# Nanobody design against a Rhodococcus DUF732 domain-containing protein

Starting nanobody: QVQLVESGGGLVQAGGSLRLSCAASGNIFSSGVVGWYRQTPGSQRELVATINPAYTSSAGNTNYVDSVKGRFTISGDNAKNTVYLQMSSLKPEDTAVYYCNLLKWDFRRQELYNYWGQGTQVTVSS

Target, a DUF732 domain-containing protein from Rhodococcus: MPSGFPGPTEPANVDARGQAFLDELKTKGVTVAGNGEIAISTANYICAAKRQGVPNDQISTFVTANVGSEAAASGAEITAEQAGATAQTYIDAASAKYCS

In silico complex, binder last:
């Protein structure tokens, strides 16, 4: 069932592994904005950083900030603990479904 | 191209304080995560603290390794394009070369760029 294509704005292109990543986020209870373009960009960051040997804490700092900013943009207020937990879900999902 | 220049290192007595600066030639506040790392001879470079200076939310814009929590504070100054590491209650174990790192994400290219400074020596005497 098609679920809410954007209007005449530029559509997001999501490949099979990108959809697998988004599905994993949904399974873990994470809601993403729009068509998941920002979430997919975050997954790309995670994969690139892991390939370069970037320490997990530095990866987590970027992803946590992105999650917090996305929540704030949608009018949600989340705690640092919530943002960090969501960031870990992103990192795990990308590692399992997107980076490999 | 971004160039990073560290300053503020030196010799200090245990229990003392130092403030390190990492000045960037390019904009660090729109697209990256800055990290302070340290390295002793014969060891791998270890992460000390990180900041995403583009995000003002307190929810996860900084991170610290356990050994420096409560003693070190990382902060940014947009106007000066600079990131700081305030080090307090310094211990001999903090003796190391401290490096500034900018990990910059290019959303358009989907590429990660990694920039390093040349390092500044911090020596903590007992």
């Amino acid at each position: 069932m098609p679920s809410g294509f954007p209007g005449p704005t530029e559509p997001a292109n999501v490949d099979a592994r990108g959809q697998a990543f988004l599905d994993e986020l949904k399974t873990k209870g994470v809601t993403v904005a729009g068509n998941g373009e920002i979430a997919i960009s975050t997954a790309n960051y995670i994969c690139a950083a892991k390939r370069q040997g970037v320490p997990n804490d530095q990866i987590s700092t970027f992803v946590t900030a992105n999650v917090g900013s996305e929540a704030a943009a949608s009018g949600a207020e989340i705690t640092a603990e919530q943002a960090g937990a969501t960031a870990q879900t992103y990192i795990d999902a990308a590692s399992a479904k997107y980076c490999s | 191209q971004v160039q990073l220049v560290e300053s503020g290192g030196g010799l200090v007595q245990a229990g003392g304080s130092l403030r390190l600066s990492c000045a960037a030639s390019g904009n660090i506040f729109s697209s990256g995560v800055v990290g302070w790392y340290r390295q002793t001879p014969g060891s791998q470079r270890e992460l000390v603290a990180t900041i995403n200076p583009a995000y003002t939310s307190s929810a996860g814009n900084t991170n610290y390794v356990d050994s420096v929590k409560g003693r070190f504070t990382i902060s940014g100054d947009n106007a000066k394009n600079t990131v700081y590491l305030q080090m307090s209650s310094l211990k001999p174990e903090d003796t190391a070369v401290y490096y500034c790192n900018l990990l910059k994400w290019d959303f358009r290219r989907q590429e990660l760029y990694n920039y390093w400074g040349q390092g500044t020596q911090v020596t903590v005497s007992s």

The starting design sits on a mostly helical surface of the target. Its CDR3 covers the target's Ser41, Asn44, Tyr45, Ala48, Ala49 and Gln52. CDR1 and CDR2 lie around Thr61, Phe62 and Ala65, while the framework meets Pro55, Asp57 and Gln58.

All structures and effects described here come from calculation, with nothing measured at the bench. Each round mutates the template, the best nanobody so far, and is compared with it. Residues are numbered sequentially along each chain, not by an antibody scheme.

1. Tyr55 to Phe removes the hydroxyl from a CDR2 residue resting against the target's Ala65. Computed binding goes down, and the mutation is dropped. The variant cannot be placed reliably on the target, and the Ala65 contact does not explain why the hydroxyl would matter.

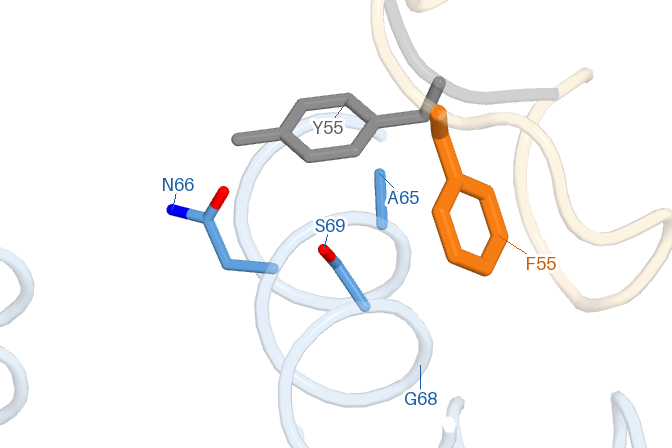
Tyr55 to Phe near the target's Ala65, Asn66, Gly68 and Ser69, with the old side chain gray, the new one orange and target residues blue. Here and below, any dashes link polar atoms that lie close in one sampled model; only those that persist from model to model count as bonds in the text.

2. Leu112 to Ile alters a CDR3 residue that lies against the target's Tyr45, Ala48, Ala49 and Gln52, with a backbone hydrogen bond to Gln52. Computed binding goes down sharply, so Leu stays. No dependable binding position emerges. Ile is equally hydrophobic but branches nearer the backbone, which probably fits this patch poorly.

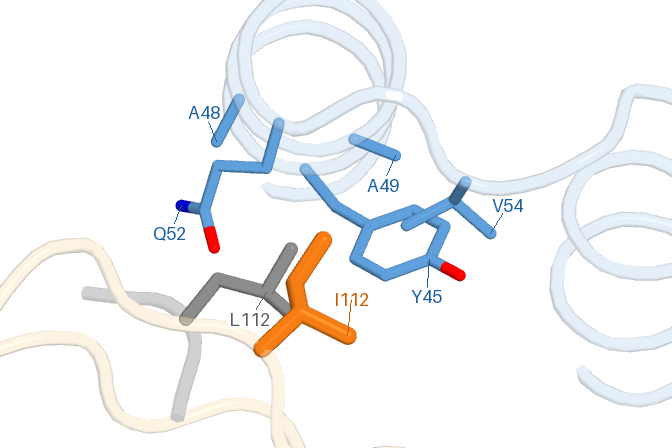
Leu112 to Ile, with the target's Tyr45, Ala48, Ala49, Gln52 and Val54.

3. Leu112 to Gly removes the side chain from that same patch around the target's Tyr45. Again computed binding goes down a long way, and the template is unchanged. The variant's placement is uncertain. Gly could still offer the backbone hydrogen bond, so the loss probably reflects missing nonpolar contact or a looser loop.

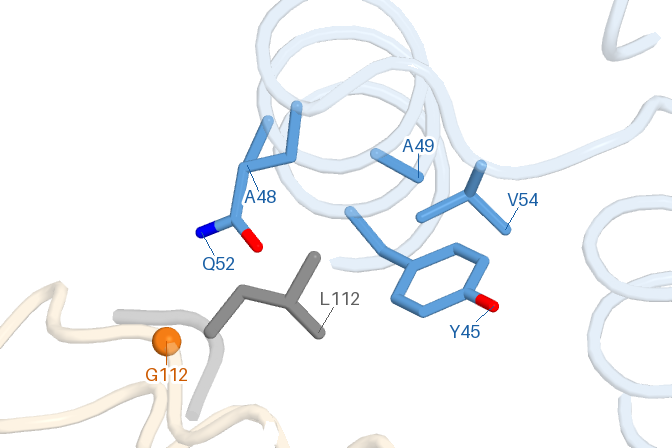
Leu112 to Gly, laid onto the earlier design's pose, with the target's Tyr45, Ala48, Ala49, Gln52 and Val54.

4. Phe107 to Leu replaces a CDR3 ring that touches the target's Ser41. The mutation is set aside, as computed binding goes down. With no trustworthy model of the complex, one can only infer that a flat aromatic ring suits this spot better than a smaller, branched chain.

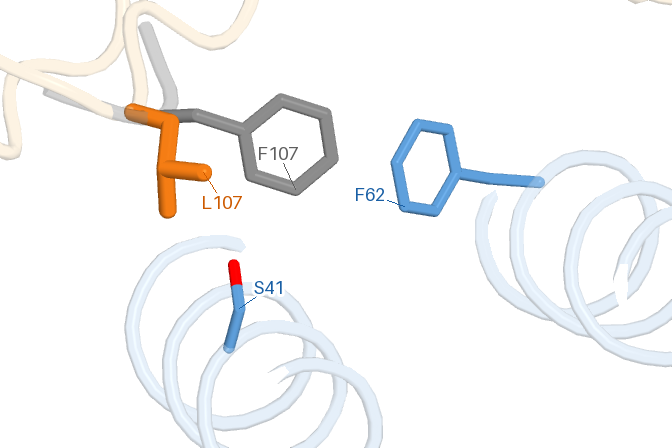
Phe107 to Leu, laid onto the earlier design's pose, with the target's Ser41 and Phe62.

5. Leu103 to Ser changes a CDR3 residue nestled against the target's Tyr45, Val54 and Gln58. Computed binding goes down steeply, and Leu is retained. The variant finds no clear position. Small, polar Ser would likely leave this largely nonpolar surface uncovered.

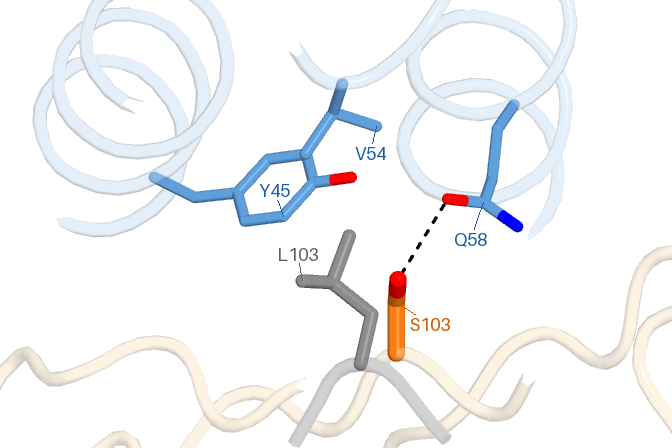
Leu103 to Ser, with the target's Tyr45, Val54 and Gln58.

6. Thr50 to Gln lengthens a CDR2 residue that touches the target's Gln58 and Thr61 and hydrogen-bonds to the latter. By a wide margin, computed binding goes down, and Thr stays. The new contacts cannot be established, but there may be too little room for Gln.

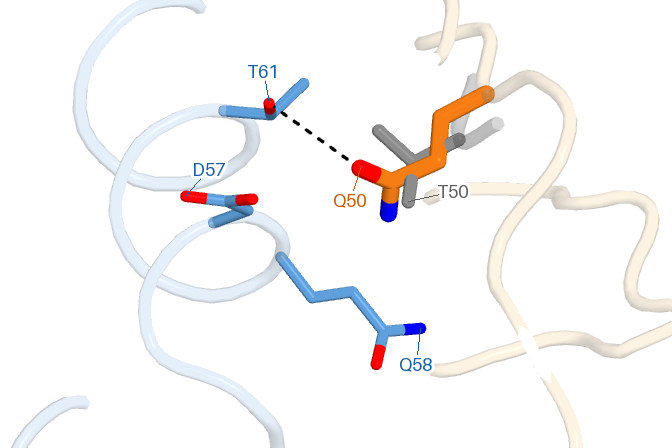
Thr50 to Gln, with the target's Asp57, Gln58 and Thr61.

7. Val33 to Leu enlarges a CDR1 residue that sits against the target's Thr61 and Phe62. Computed binding goes down, leaving the template as it is. The modelled arrangement is unreliable. Both residues are nonpolar, so the likely difficulty is extra bulk in a snug space.

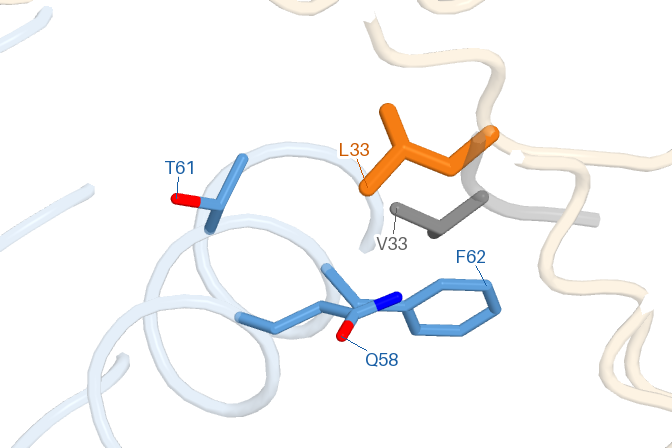
Val33 to Leu, with the target's Gln58, Thr61 and Phe62.

8. Leu103 to Asn puts an amide where Leu meets the target's Tyr45, Val54 and Gln58. Here computed binding goes down, though less than with Ser, and Asn is discarded. Its contacts are uncertain. Asn roughly keeps the outline of Leu, which may soften the cost of its polarity.

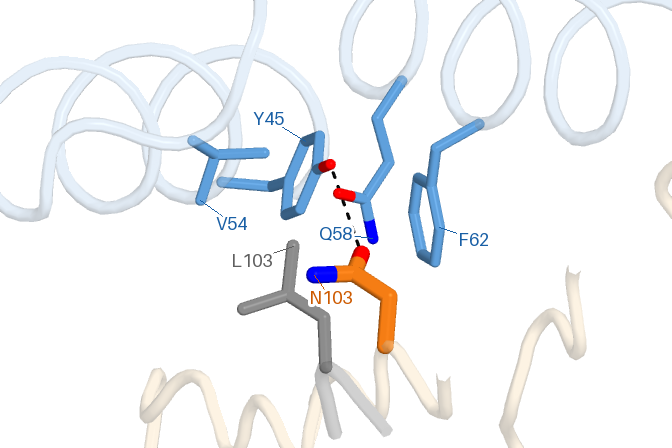
Leu103 to Asn, with the target's Tyr45, Val54, Gln58 and Phe62.

9. Phe107 to Tyr adds a hydroxyl to the ring beside the target's Ser41. Computed binding goes up, and Tyr107 enters the template. It now hydrogen-bonds to the target's Asn66. Keeping the ring while adding a polar tip probably helps, consistent with the result for Leu.

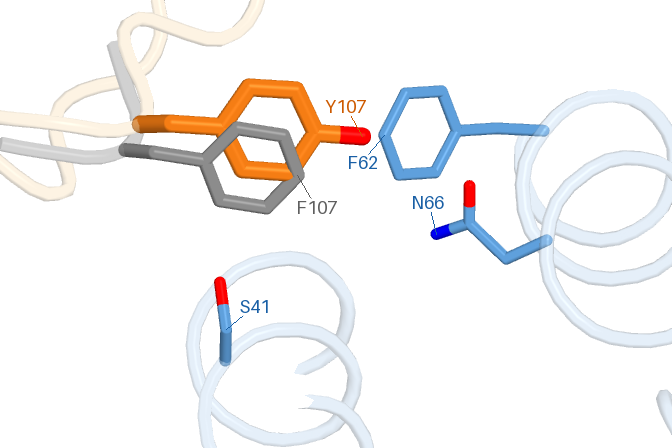
Phe107 to Tyr, with the target's Ser41, Phe62 and Asn66.

10. Ile51 to Gly removes a CDR2 side chain at a position that only grazes the target's Thr61. Computed binding goes up, and Gly51 is carried forward. The faint contact persists. Elsewhere, the nanobody's Tyr37 loses touch with the target's Pro55, and its Thr50 and Asn63 lose hydrogen bonds to the target's Thr61 and Asp57 backbone, respectively. These losses do not explain the gain, though Gly may let CDR2 settle differently.

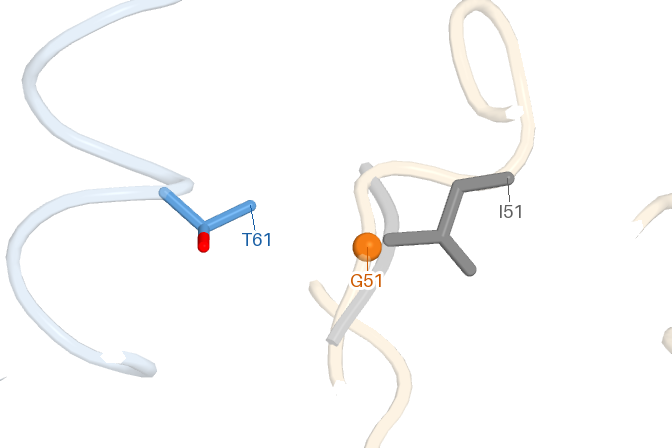
Ile51 to Gly, with the target's Thr61.

11. Tyr55 to Phe is tried on the current template, where Tyr55 has no consistent contact with the target. Computed binding holds about level, and Tyr remains. Phe makes no lasting contact either. The contrast with round 1 suggests that a mutation's effect depends on the surrounding design.

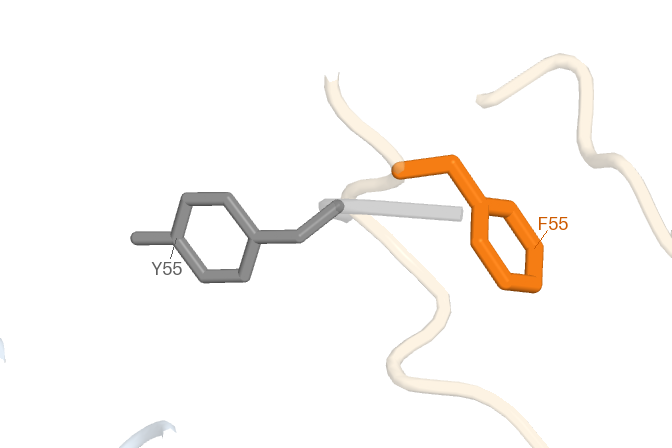
Tyr55 to Phe, with no target residue close enough to be drawn.

12. Asn52 to Gly trims a CDR2 residue that now only brushes the target's Thr61 and Ala65. Computed binding goes down, so Asn is kept. Gly still skims Thr61, while the nanobody's Asn61 gains contact with that target residue and a hydrogen bond to its backbone. The contacts do not account for the drop; consecutive glycines may leave the loop too flexible.

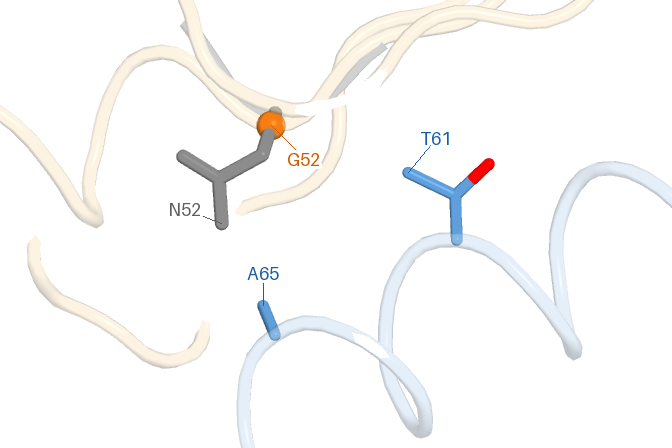
Asn52 to Gly, with the target's Thr61 and Ala65.

13. Leu103 to Val shortens the side chain that, in this template, touches the target's Val54 and Gln58. Computed binding goes down heavily, and Leu stays. The variant has no convincing placement. Taken with Ser and Asn, this suggests that the site needs the reach and shape of Leu as well as its nonpolar character.

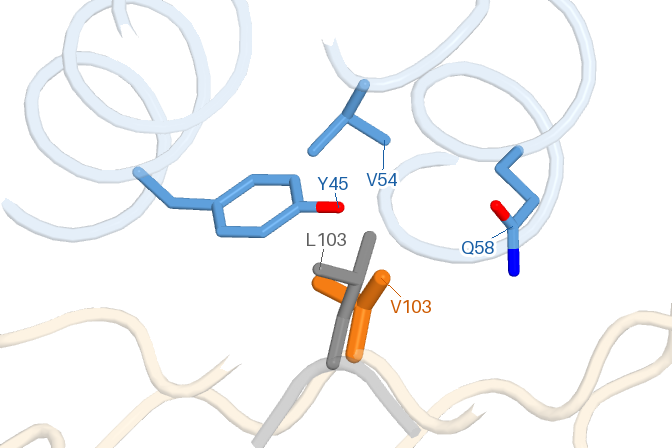
Leu103 to Val, with the target's Tyr45, Val54 and Gln58.

14. Val34 to Thr swaps a methyl for a hydroxyl at a CDR1 position in marginal contact with the target's Gln58. Computed binding is essentially unchanged, and the template keeps Val. Thr is just as marginal, although the nanobody's Asn63 regains its hydrogen bond to the target's Asp57 backbone. The similar shapes probably make the swap easy to tolerate.

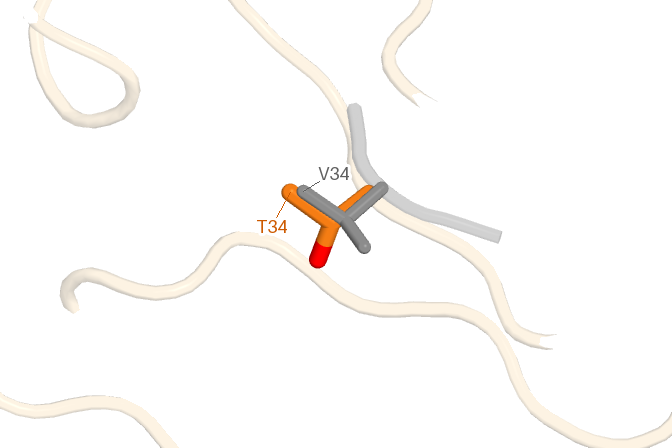
Val34 to Thr, with no target residue near enough to be shown.

15. Asn114 to Thr changes a CDR3 residue that hydrogen-bonds to the target's Gln52. Computed binding goes up, and Thr114 joins the template. The hydrogen bond is preserved, and the nanobody's Tyr37 and Leu47 gain contact with the target's Pro55 and Gln58, respectively. Branched Thr may steady the loop and seat the framework more closely.

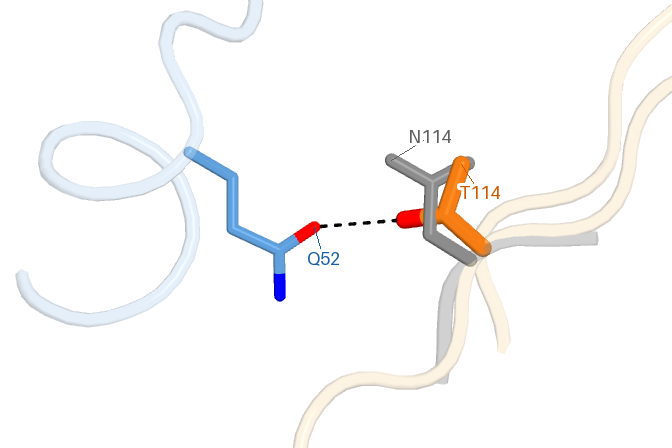
Asn114 to Thr, with the target's Gln52.

16. Tyr55 to Lys puts a flexible, charged chain where the ring now lightly touches the target's Ser69. Computed binding stays much the same, and Lys is not adopted. It hydrogen-bonds to Ser69, but such a bond at the edge of the interface probably gains little over bonding to water.

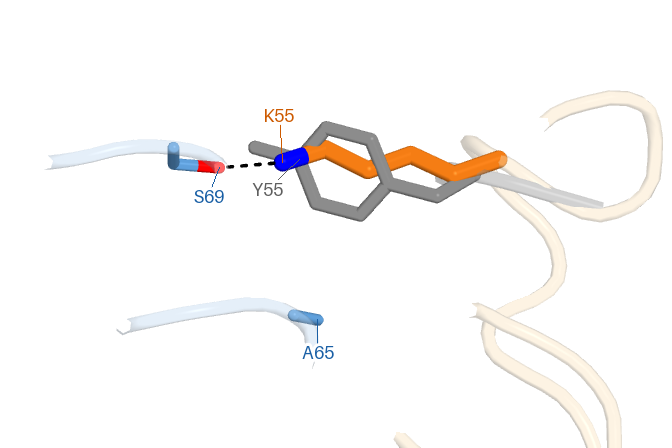
Tyr55 to Lys, with the target's Ala65 and Ser69.

The best design is the template from round 15, carrying Ile51 to Gly, Phe107 to Tyr and Asn114 to Thr. Its computed binding is far above that of the start, and its interface is modelled with moderate confidence.

Final nanobody: QVQLVESGGGLVQAGGSLRLSCAASGNIFSSGVVGWYRQTPGSQRELVATGNPAYTSSAGNTNYVDSVKGRFTISGDNAKNTVYLQMSSLKPEDTAVYYCNLLKWDYRRQELYTYWGQGTQVTVSS

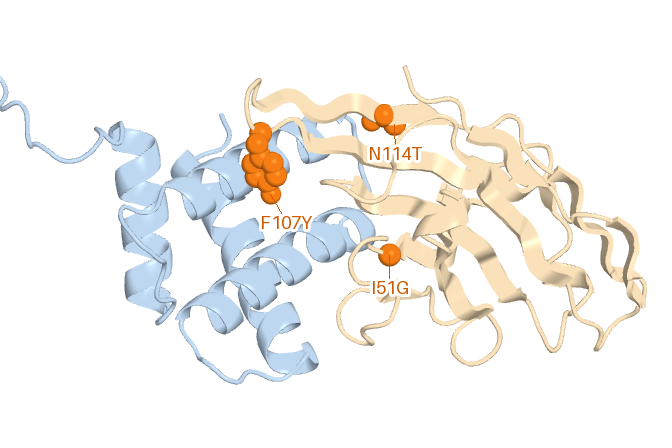
The whole final complex, with the target pale blue, the nanobody pale orange and side chains that differ from the start as orange spheres.

The predictions favor close-fitting nonpolar side chains at the center of this interface: nanobody Leu112 against the target's Tyr45, Ala48 and Ala49, Leu103 against Val54 and Gln58, and Val33 against Thr61 and Phe62. Compact Thr50 is preferred beside the target's Gln58. Hydrogen bonds surround these contacts, with nanobody Trp105 and Gln110 reaching the target's Ser41, Tyr37 and Asn101 reaching Gln58, and Thr114 reaching Gln52. Of these, only position 114 is varied, so the importance of the others is inferred from the model.

The predictions also favor Gly51 beside a retained Asn52, and Tyr at nanobody position 107, although its bond to the target's Asn66 is not among the final model's contacts. Position 55 is tolerant in the later templates. The changes to avoid are shrinking or reshaping Leu103 or Leu112, making position 103 polar, enlarging Val33 or Thr50, and giving up the ring at 107.